# Mutating a minibinder against immunoglobulin superfamily member 3

The target is an Ig-like C2-type domain of human immunoglobulin superfamily member 3.

Target sequence: PVTKLQVSKSKRTLTLVENKPIQLNCSVKSQTSQNSHFAVLWYVHKPSDADGKLILKTTHNSAFEYGTYAEEEGLRARLQFERHVSGGLFSLTVQRAEVSDSGSYYCHVEEWLLSPNYAWYKLAEEVS

Starting binder sequence: SDDDVTVKIKKGPVVMEIFDDGSYNLYLYNAKTDSLKFIARGKAESDEEAQEIVEEVDDFAKKQQKLQ

Folding the sequences together gives this model.
Amino acid sequence: PVTKLQVSKSKRTLTLVENKPIQLNCSVKSQTSQNSHFAVLWYVHKPSDADGKLILKTTHNSAFEYGTYAEEEGLRARLQFERHVSGGLFSLTVQRAEVSDSGSYYCHVEEWLLSPNYAWYKLAEEVS
Amino acid sequence: SDDDVTVKIKKGPVVMEIFDDGSYNLYLYNAKTDSLKFIARGKAESDEEAQEIVEEVDDFAKKQQKLQ
């Protein structure tokens, strides 16, 4: 069973200067357990696409996986992810932005718990 | 989704933030100091209006920076 996470944002549209960072934040206001681990997935949706493309995922056990959007090493070198433990804040930075980075960005957050018998199970996830 | 943030990347020095209610903030990027300076707050009735505002202010700002 999966419980909805509450995720907030403060801005709808950003018009930014090329060669500067795109800085995006995603936060969780409620956490169902103090021992929770979060997986965070970042997506970008281009107007011509039916669905968003995965940029990167950090898994509940802190592994780091690039998505299909970030197949090229040049783009991978411009991506930074930061997990701000206090307050459940997660940040994605796209360094040295290019016009081709334009698109609609969103995050998906999953809350996972390690059970007493050392099995991971999904406790909650954001539903967009 | 209501969680999406639309990002538009462009060459000109003007930065714009647009919020859910259509209000916006404009900033001028100064490449010499690598900093942003707030220049205006307003409200756009549509995405088209917001884009026109950015383009007009971008054009003005580019002329001012070339006079530096």
């Amino acid at each position: 069973p999966v419980t909805k996470l509450q995720v907030s944002k403060s801005k709808r549209t950003l018009t930014l200067v090329e060669n500067k960072p795109i800085q995006l934040n995603c936060s969780v206001k409620s956490q169902t357990s103090q021992n929770s681990h979060f997986a965070v997935l970042w997506y970008v949706h281009k107007p011509s696409d039916a669905d968003g493309k995965l940029i990167l995922k950090t898994t509940h056990n802190s592994a780091f996986e690039y998505g299909t959007y970030a197949e090229e090493e040049g783009l991978r070198a411009r991506l930074q992810f930061e997990r701000h433990v206090s307050g459940g804040l997660f940040s994605l930075t796209v360094q040295r932005a290019e016009v081709s980075d334009s698109g609609s960005y969103y995050c998906h957050v999953e809350e996972w718990l390690l059970s007493p018998n050392y099995a991971w199970y999904k406790l909650a996830e954001e539903v967009s | 989704s209501d969680d999406d943030v639309t990002v538009k990347i462009k060459k000109g020095p003007v930065v714009m933030e647009i919020f859910d209610d259509g209000s916006y903030n404009l900033y001028l990027y100064n490449a010499k100091t690598d900093s942003l300076k707030f220049i205006a707050r307003g409200k756009a009735e549509s995405d088209e209006e917001a884009q026109e505002i950015v383009e007009e202010v971008d054009d003005f700002a580019k002329k001012q920076q070339k006079l530096q």

All structures and binding effects described here are computed, not measured.

## Round 1: Asp3Glu+Lys11Leu

Q: What happens when one binder loop gets a longer acid and another trades lysine for leucine?

A: The predicted effect of Asp3Glu+Lys11Leu is strongly negative. In the parent sequence, the best design so far, Asp3 hydrogen-bonds through backbone to target Lys9 and lies near the like-charged target Glu126, while Lys11 forms a salt bridge with target Glu18. The variant cannot be placed reliably. Glutamate keeps the possible repulsion and leucine cannot form the bridge, so either may contribute.

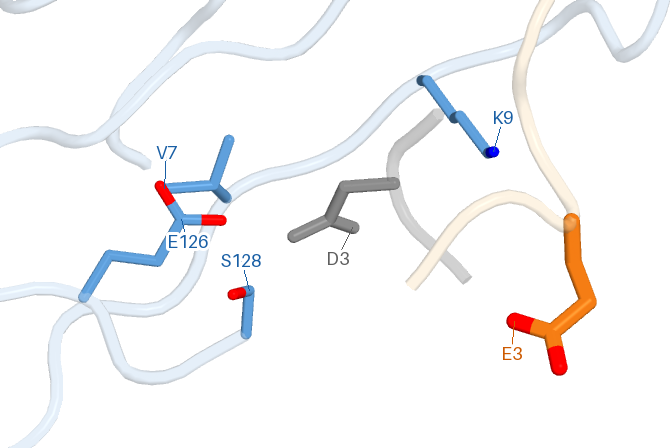
Asp3Glu overlaid on the parent's pose, with the old side chain gray, the new one orange, and target residues including Lys9 and Glu126 blue. Only one of the repeated predictions is pictured each time, with dashes for its possible hydrogen bonds; the discussion ignores those that don't recur across predictions.

## Round 2: Val5Thr+Asp20Glu

Q: How does the binder respond to a hydroxyl in its first strand and a longer acid at loop position 20?

A: Val5Thr+Asp20Glu is about level by the score, and the parent sequence stays. Threonine, branched like valine, keeps the packing against target Leu14 and Leu24 and the backbone bond to target Tyr105. Asp20 only grazes target Arg12, whereas Glu20 rests against target Lys11 and bonds to its backbone. Other contacts are traded: binder Glu17, for example, moves its salt bridge from target Lys11 to Arg12. Gains and losses may cancel.

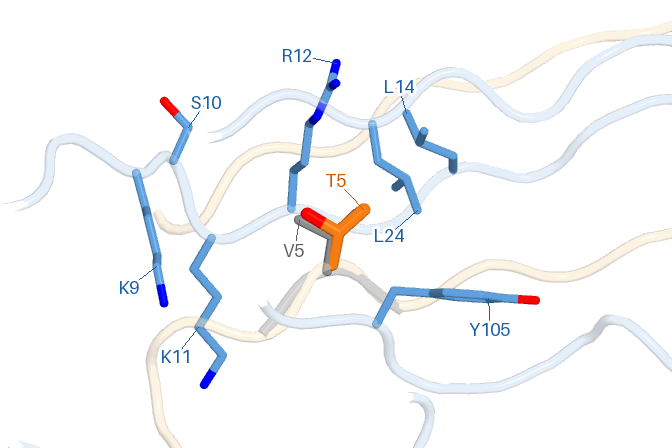
Val5Thr with target residues including Leu14, Leu24 and Tyr105.

## Round 3: Val15Leu+Asp34Asn

Q: What follows from a larger side chain in the binder's second strand and a neutral amide in its fourth?

A: Val15Leu+Asp34Asn is far inferior by the score. Val15 sits loosely beside target Leu14's successors, Thr15, Leu16 and Val17, and Asp34 forms a salt bridge with target Lys20. No dependable binding arrangement emerges for the variant. Asparagine gives up the charge pairing, and leucine may crowd the target strand.

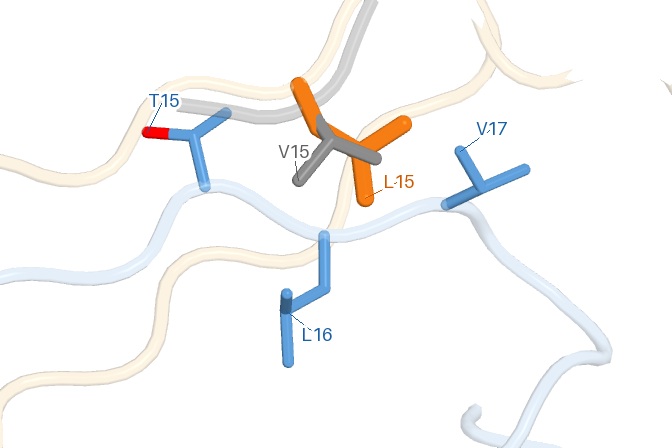
Val15Leu beside target Thr15, Leu16 and Val17.

## Round 4: Ile9Arg+Lys11Leu

Q: What if binder position 9 gains a positive charge while position 11 loses one?

A: Ile9Arg+Lys11Leu has a large negative predicted effect. Ile9, in the first strand, nestles among target Leu16, Glu18, Ile22, Ala97, Glu98 and Val99. Despite the acids, much of this site is nonpolar and probably suits arginine poorly. The variant's placement is uncertain, and since Lys11Leu again removes the partner of target Glu18, arginine cannot take sole blame.

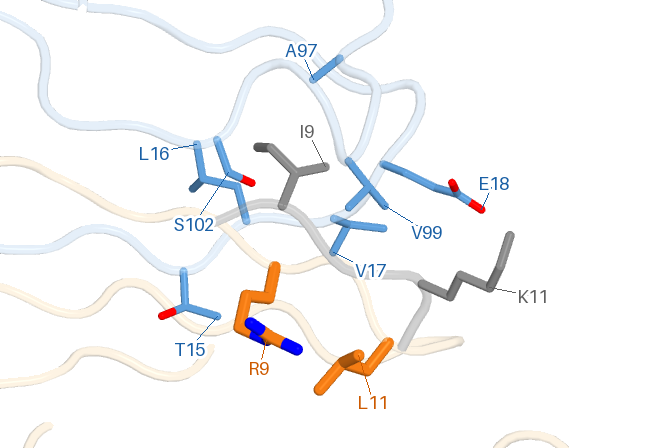
Ile9Arg+Lys11Leu overlaid on the parent's pose, near target Leu16, Glu18, Ala97 and Val99.

## Round 5: Lys8Gln+Lys10Val

Q: How do uncharged replacements fare at two lysines of the binder's first strand?

A: By the score, Lys8Gln+Lys10Val is greatly inferior. Both lysines lie against target Thr15, with the backbone of Lys8 bonding to target Leu14 and Leu16, and that of Lys10 to target Leu16 and Glu18. The replacements could in principle keep those bonds, yet no trustworthy complex results, which suggests that the side chains matter too.

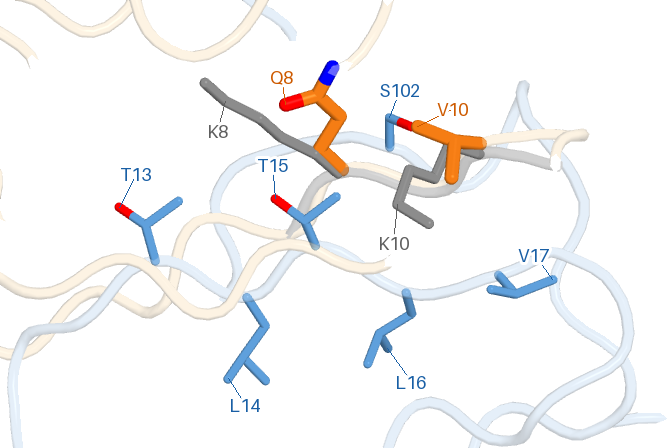
Lys8Gln+Lys10Val along target Thr13 through Val17.

## Round 6: Thr6Val+Phe19Tyr

Q: What comes of removing a hydroxyl from the binder's first strand and adding one to its second?

A: For Thr6Val+Phe19Tyr, the predicted effect is sharply negative. Thr6 pairs with the backbone of target Arg12 and Leu14, touches target Thr13 and hydrogen-bonds to target Ser104. Phe19 leans on target Lys11. Valine cannot make a side-chain hydrogen bond, a plausible cost, but the variant's geometry is unresolved and tyrosine may also matter.

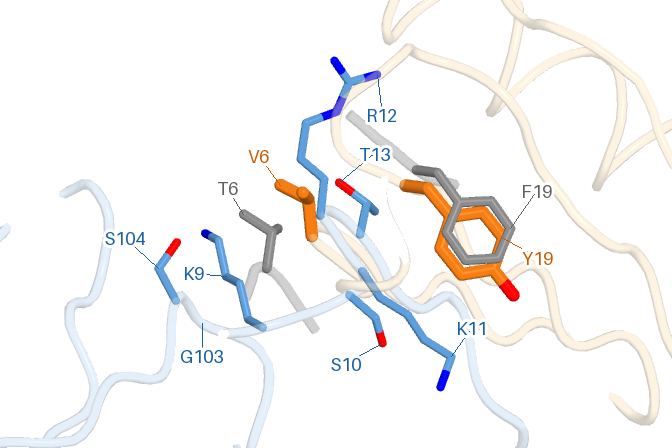
Thr6Val+Phe19Tyr overlaid on the parent's pose, with target Lys11, Thr13 and Ser104.

## Round 7: Asp3Asn+Asp4Ser

Q: What does neutralizing two acids in the binder's N-terminal loop do?

A: The predicted effect of Asp3Asn+Asp4Ser is positive, and the variant becomes the parent sequence. Both positions give up backbone hydrogen bonding to target Lys9. Asn3 only brushes target Tyr105, Tyr106, Cys107 and Val127, while Ser4 keeps the contact with target Tyr106 but not Ser104. Binder Lys8 also gains packing against target Thr13. With the loop making less contact, relief of the repulsion between Asp3 and target Glu126 is a plausible explanation, though neither mutation is tested alone.

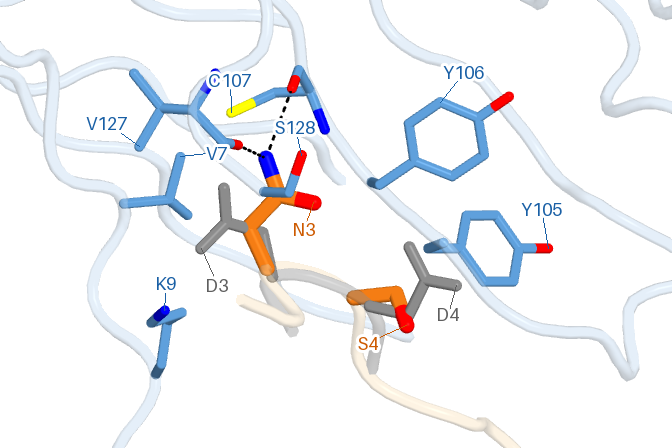
Asp3Asn+Asp4Ser with target residues including Lys9, Tyr106 and Val127.

## Round 8: Phe19Ile+Asp34Asn

Q: What happens with a branched aliphatic residue at binder position 19 and an amide at 34?

A: Phe19Ile+Asp34Asn is inferior by the score. Where Phe19 lies against target Lys11, Ile19 hardly reaches it, and Asn34 retains only a faint contact in place of the salt bridge to target Lys20. Backbone bonds from binder Ile18 to target Arg12 and binder Asp20 to target Ser10 also disappear. A hydrogen bond gained between binder Tyr29 and target Lys20 apparently does not compensate.

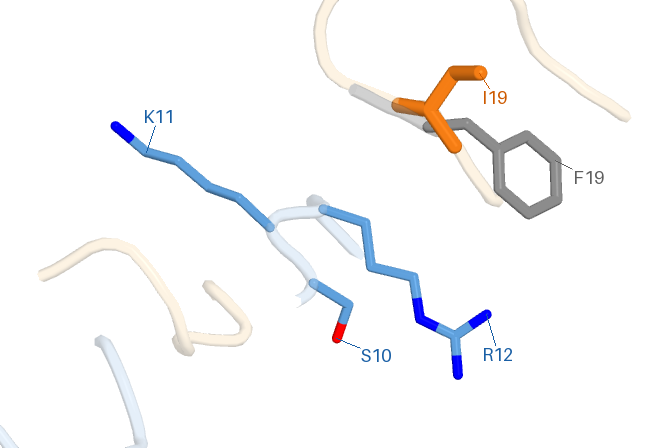
Phe19Ile beside target Ser10, Lys11 and Arg12.

## Round 9: Lys8Phe+Phe19Arg

Q: What if an aromatic ring and a positive charge trade places between the binder's first two strands?

A: Lys8Phe+Phe19Arg has a strongly negative predicted effect. In the parent sequence, Lys8 lies across target Thr13 and Thr15, and Phe19 meets target Lys11. The variant finds no convincing position. Arginine may be repelled by target Lys9, Lys11 and Arg12, and a rigid ring may fit the threonines less well than flexible lysine.

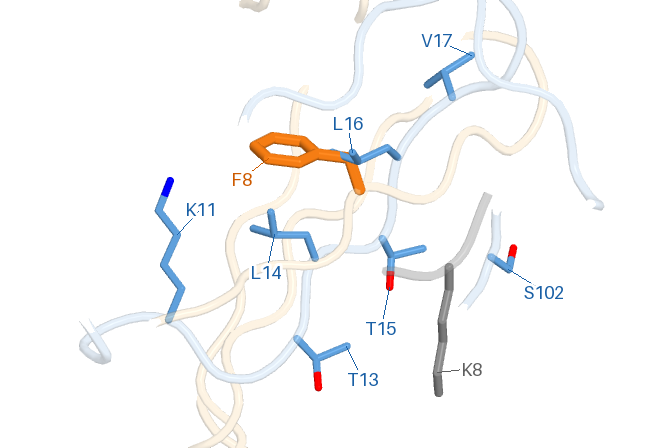
Lys8Phe overlaid on the parent's pose, near target Thr13, Leu14 and Thr15.

## Round 10: Val7Tyr+Val54Asn

Q: How does the binder fare when a strand valine becomes tyrosine and a helix valine becomes asparagine?

A: The score rates Val7Tyr+Val54Asn far inferior. Val7 fits against target Ile22 and Tyr105 and pairs with the backbone of target Gly103, whereas Val54 merely skims target Thr15. Without a reliable model of the complex, the reasons are tentative: tyrosine may be too bulky, and asparagine may unsettle the binder's own helix.

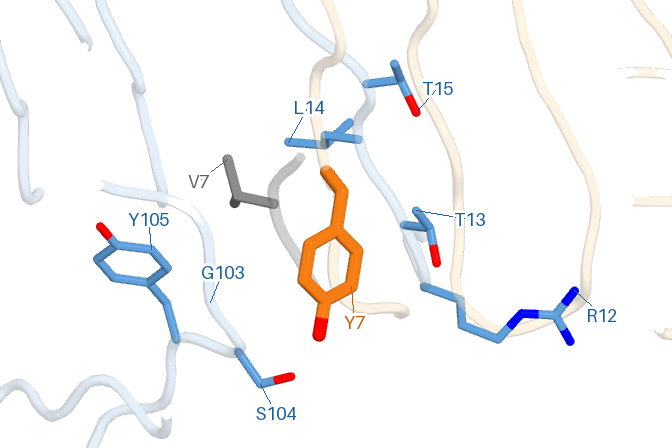
Val7Tyr overlaid on the parent's pose, with target Leu14, Gly103 and Tyr105.

## Round 11: Ile18Leu+Gly22Asp

Q: What results from shifting a side-chain branch in the binder's second strand and adding an acid to its third?

A: Ile18Leu+Gly22Asp is superior by the score and is carried forward in the parent sequence. Leu18 keeps isoleucine's backbone bonds to target Arg12 and Thr13, and extends its packing from Thr13 to Arg12 as well. Gly22 scarcely meets that arginine, but Asp22 forms a salt bridge with it. Binder Phe19 adds a backbone hydrogen bond to the same residue, and binder Val54 settles against target Thr15. The pair probably helps by offering target Arg12 both nonpolar contact and an opposite charge.

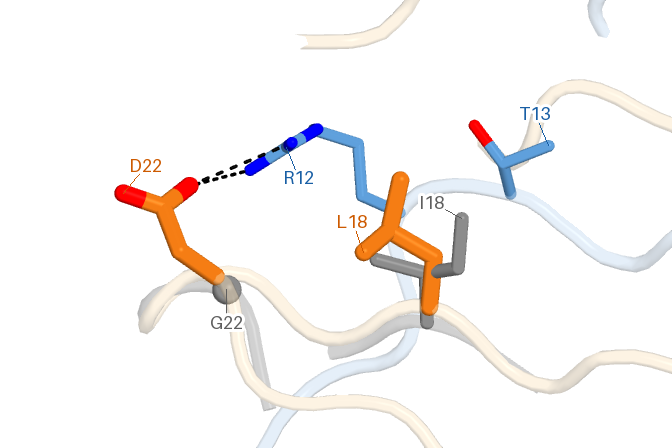
Ile18Leu+Gly22Asp with target Arg12 and Thr13.

## Round 12: Lys8Glu+Ile9Leu

Q: What do a charge reversal and a swap of isomers do in the binder's first strand?

A: The predicted effect of Lys8Glu+Ile9Leu is negative. Glu8 preserves the backbone pairing but loses lysine's packing against target Thr13 and Thr15. Leu9 occupies isoleucine's site without reaching target Val99. Binder Thr6, Lys11 and Val54 lose packing too, so a looser side-chain fit may explain the decline.

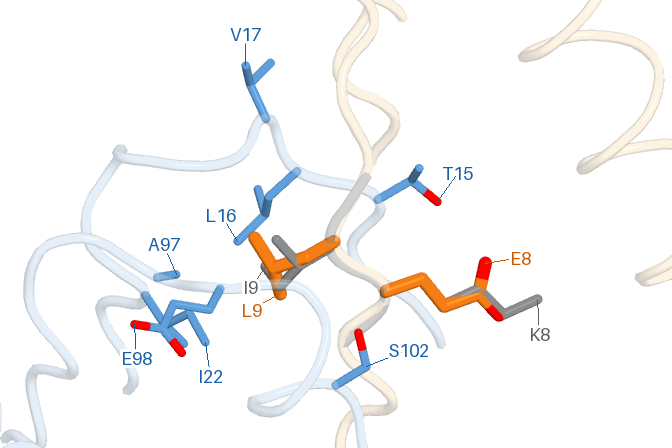
Lys8Glu+Ile9Leu with target residues including Thr15, Leu16, Ile22 and Ala97.

## Round 13: Thr6Ser+Asp20Thr

Q: What if binder position 6 loses a methyl group and position 20 trades its acid for threonine?

A: Thr6Ser+Asp20Thr proves inferior by the score. The modelled binder adopts a different pose. Position 6 leaves target Arg12, Thr13, Leu14 and Ser104 to bond with target His108, Val109 and Glu111. Position 20 leaves target Ser10 for Leu123, Ala124 and Glu125. These contacts describe the move without explaining it.

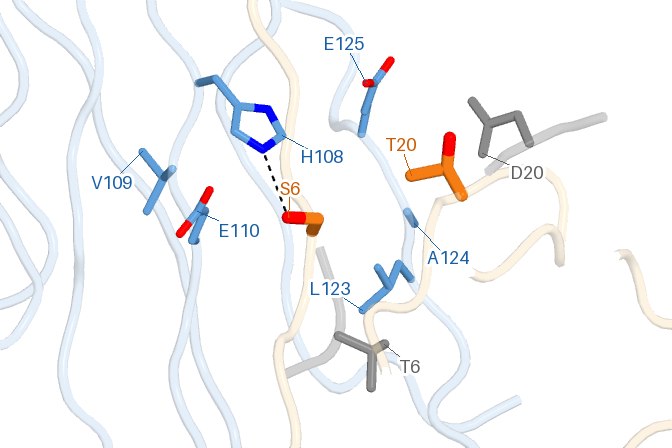
Thr6Ser+Asp20Thr with the parent overlaid on the variant's pose, near target His108, Val109, Leu123 and Glu125.

## Round 14: Val7Leu+Tyr29Gln

Q: How do a longer aliphatic residue at binder position 7 and an amide at 29 affect the design?

A: A large negative predicted effect follows from Val7Leu+Tyr29Gln. Val7 sits against target Ile22 and Tyr105, and Tyr29, in the third strand, covers target Val17 and Lys20. Where the variant would sit is unclear. Leucine may disturb the strand's fit, while glutamine lacks the ring's broad packing surface.

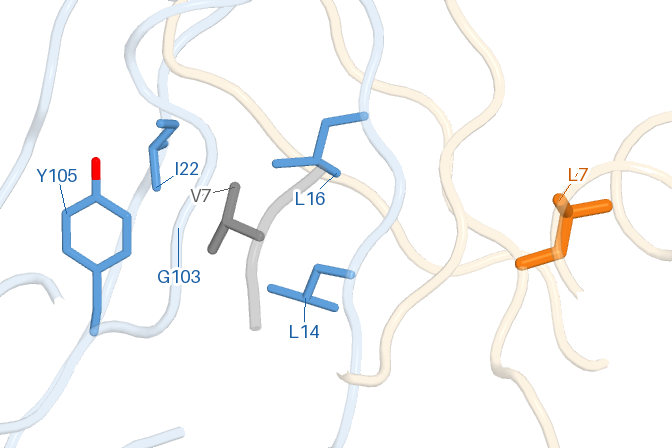
Val7Leu overlaid on the parent's pose, with target Leu14, Ile22 and Tyr105.

## Round 15: Lys10Tyr+Leu18Phe

Q: What happens when the binder's first two strands each gain an aromatic ring?

A: Lys10Tyr+Leu18Phe is far inferior by the score. Both rings keep their predecessors' backbone bonds and packing, Tyr10 against target Thr15 and Phe18 against target Arg12 and Thr13. Elsewhere, binder Val5 gains contact with target Lys11, but binder Lys8 and Lys11 lose packing against target Thr15 and Glu18 respectively, and binder Phe19 loses its bond to target Arg12. The added bulk may displace neighbours, though this only partly explains so large a drop.

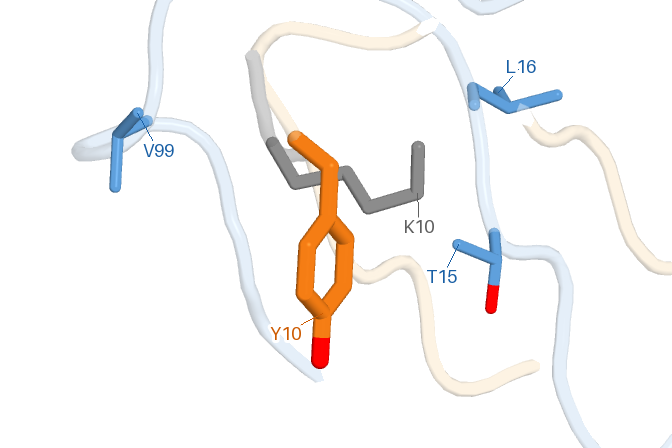
Lys10Tyr beside target Thr15, Leu16 and Val99.

## Round 16: Val7Leu+Lys10Met

Q: What does leucine at binder position 7 do when paired with methionine at 10?

A: For Val7Leu+Lys10Met, the predicted effect is heavily negative. Leu7 keeps valine's contacts and adds target Leu14 and Leu24, while Met10 keeps lysine's. Binder Ile9 gains target Asp101, and binder Lys8 loses target Thr15. The contacts do not account for the result. Still, every tested variant that enlarges Val7 or replaces Lys10 fares much worse, so size at one and charge at the other may matter.

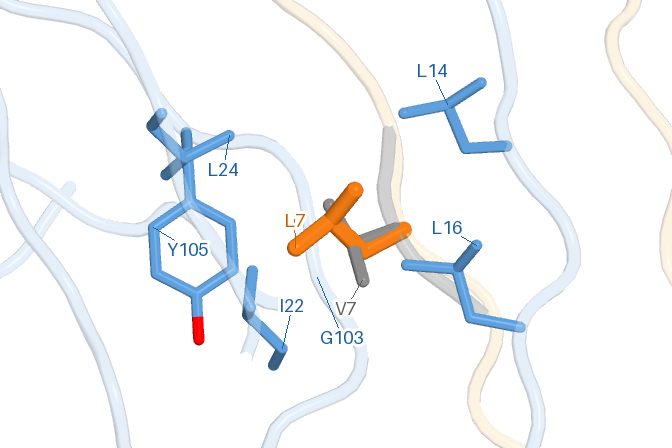
Val7Leu among target Leu14, Ile22, Leu24 and Tyr105.

## The resulting design: Asp3Asn+Asp4Ser+Ile18Leu+Gly22Asp

The best design, reached in round 11, is: SDNSVTVKIKKGPVVMELFDDDSYNLYLYNAKTDSLKFIARGKAESDEEAQEIVEEVDDFAKKQQKLQ

It is far superior to the starting sequence by the score, and its interface is predicted with confidence.

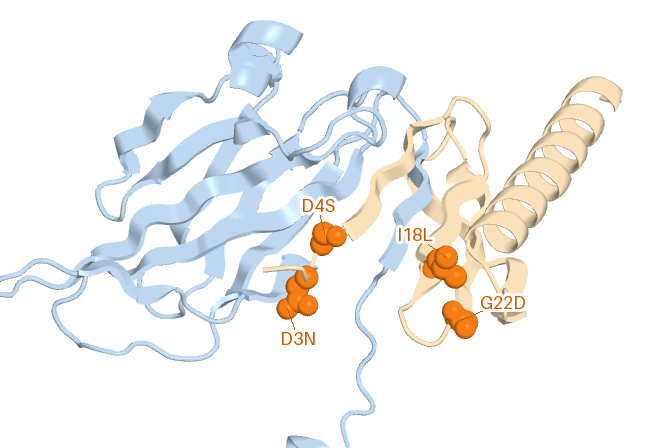
The whole final complex, with the target pale blue, the binder pale orange, and the side chains that differ from the start as orange spheres.

## What this target wants from a binder

The predictions favor a first strand, binder positions 5 to 10, that pairs its backbone with target Arg12 through Glu18 and with target Gly103 and Tyr105. Along it they favor a small branched residue at 5, threonine at 6, valine at 7, isoleucine at 9 and lysines at 8 and 10, followed by Lys11 for target Glu18.

They also favor a second strand that follows target Arg12 through Thr15, with leucine at 18 and phenylalanine at 19. Acids at binder positions 17, 22 and 34 meet target Lys11, Arg12 and Lys20 respectively, binder Asp47 also pairs with target Arg12, and binder Tyr29 covers target Val17 and Lys20. Neutral polar residues are preferred at binder positions 3 and 4.

Because the mutations come in pairs, each single-position preference is an inference. With that caution, the predictions favor avoiding extra bulk at binder positions 7, 15 and 18, arginine at 9 or 19, replacement of the lysines at 8, 10 and 11, and loss of the acid at 34.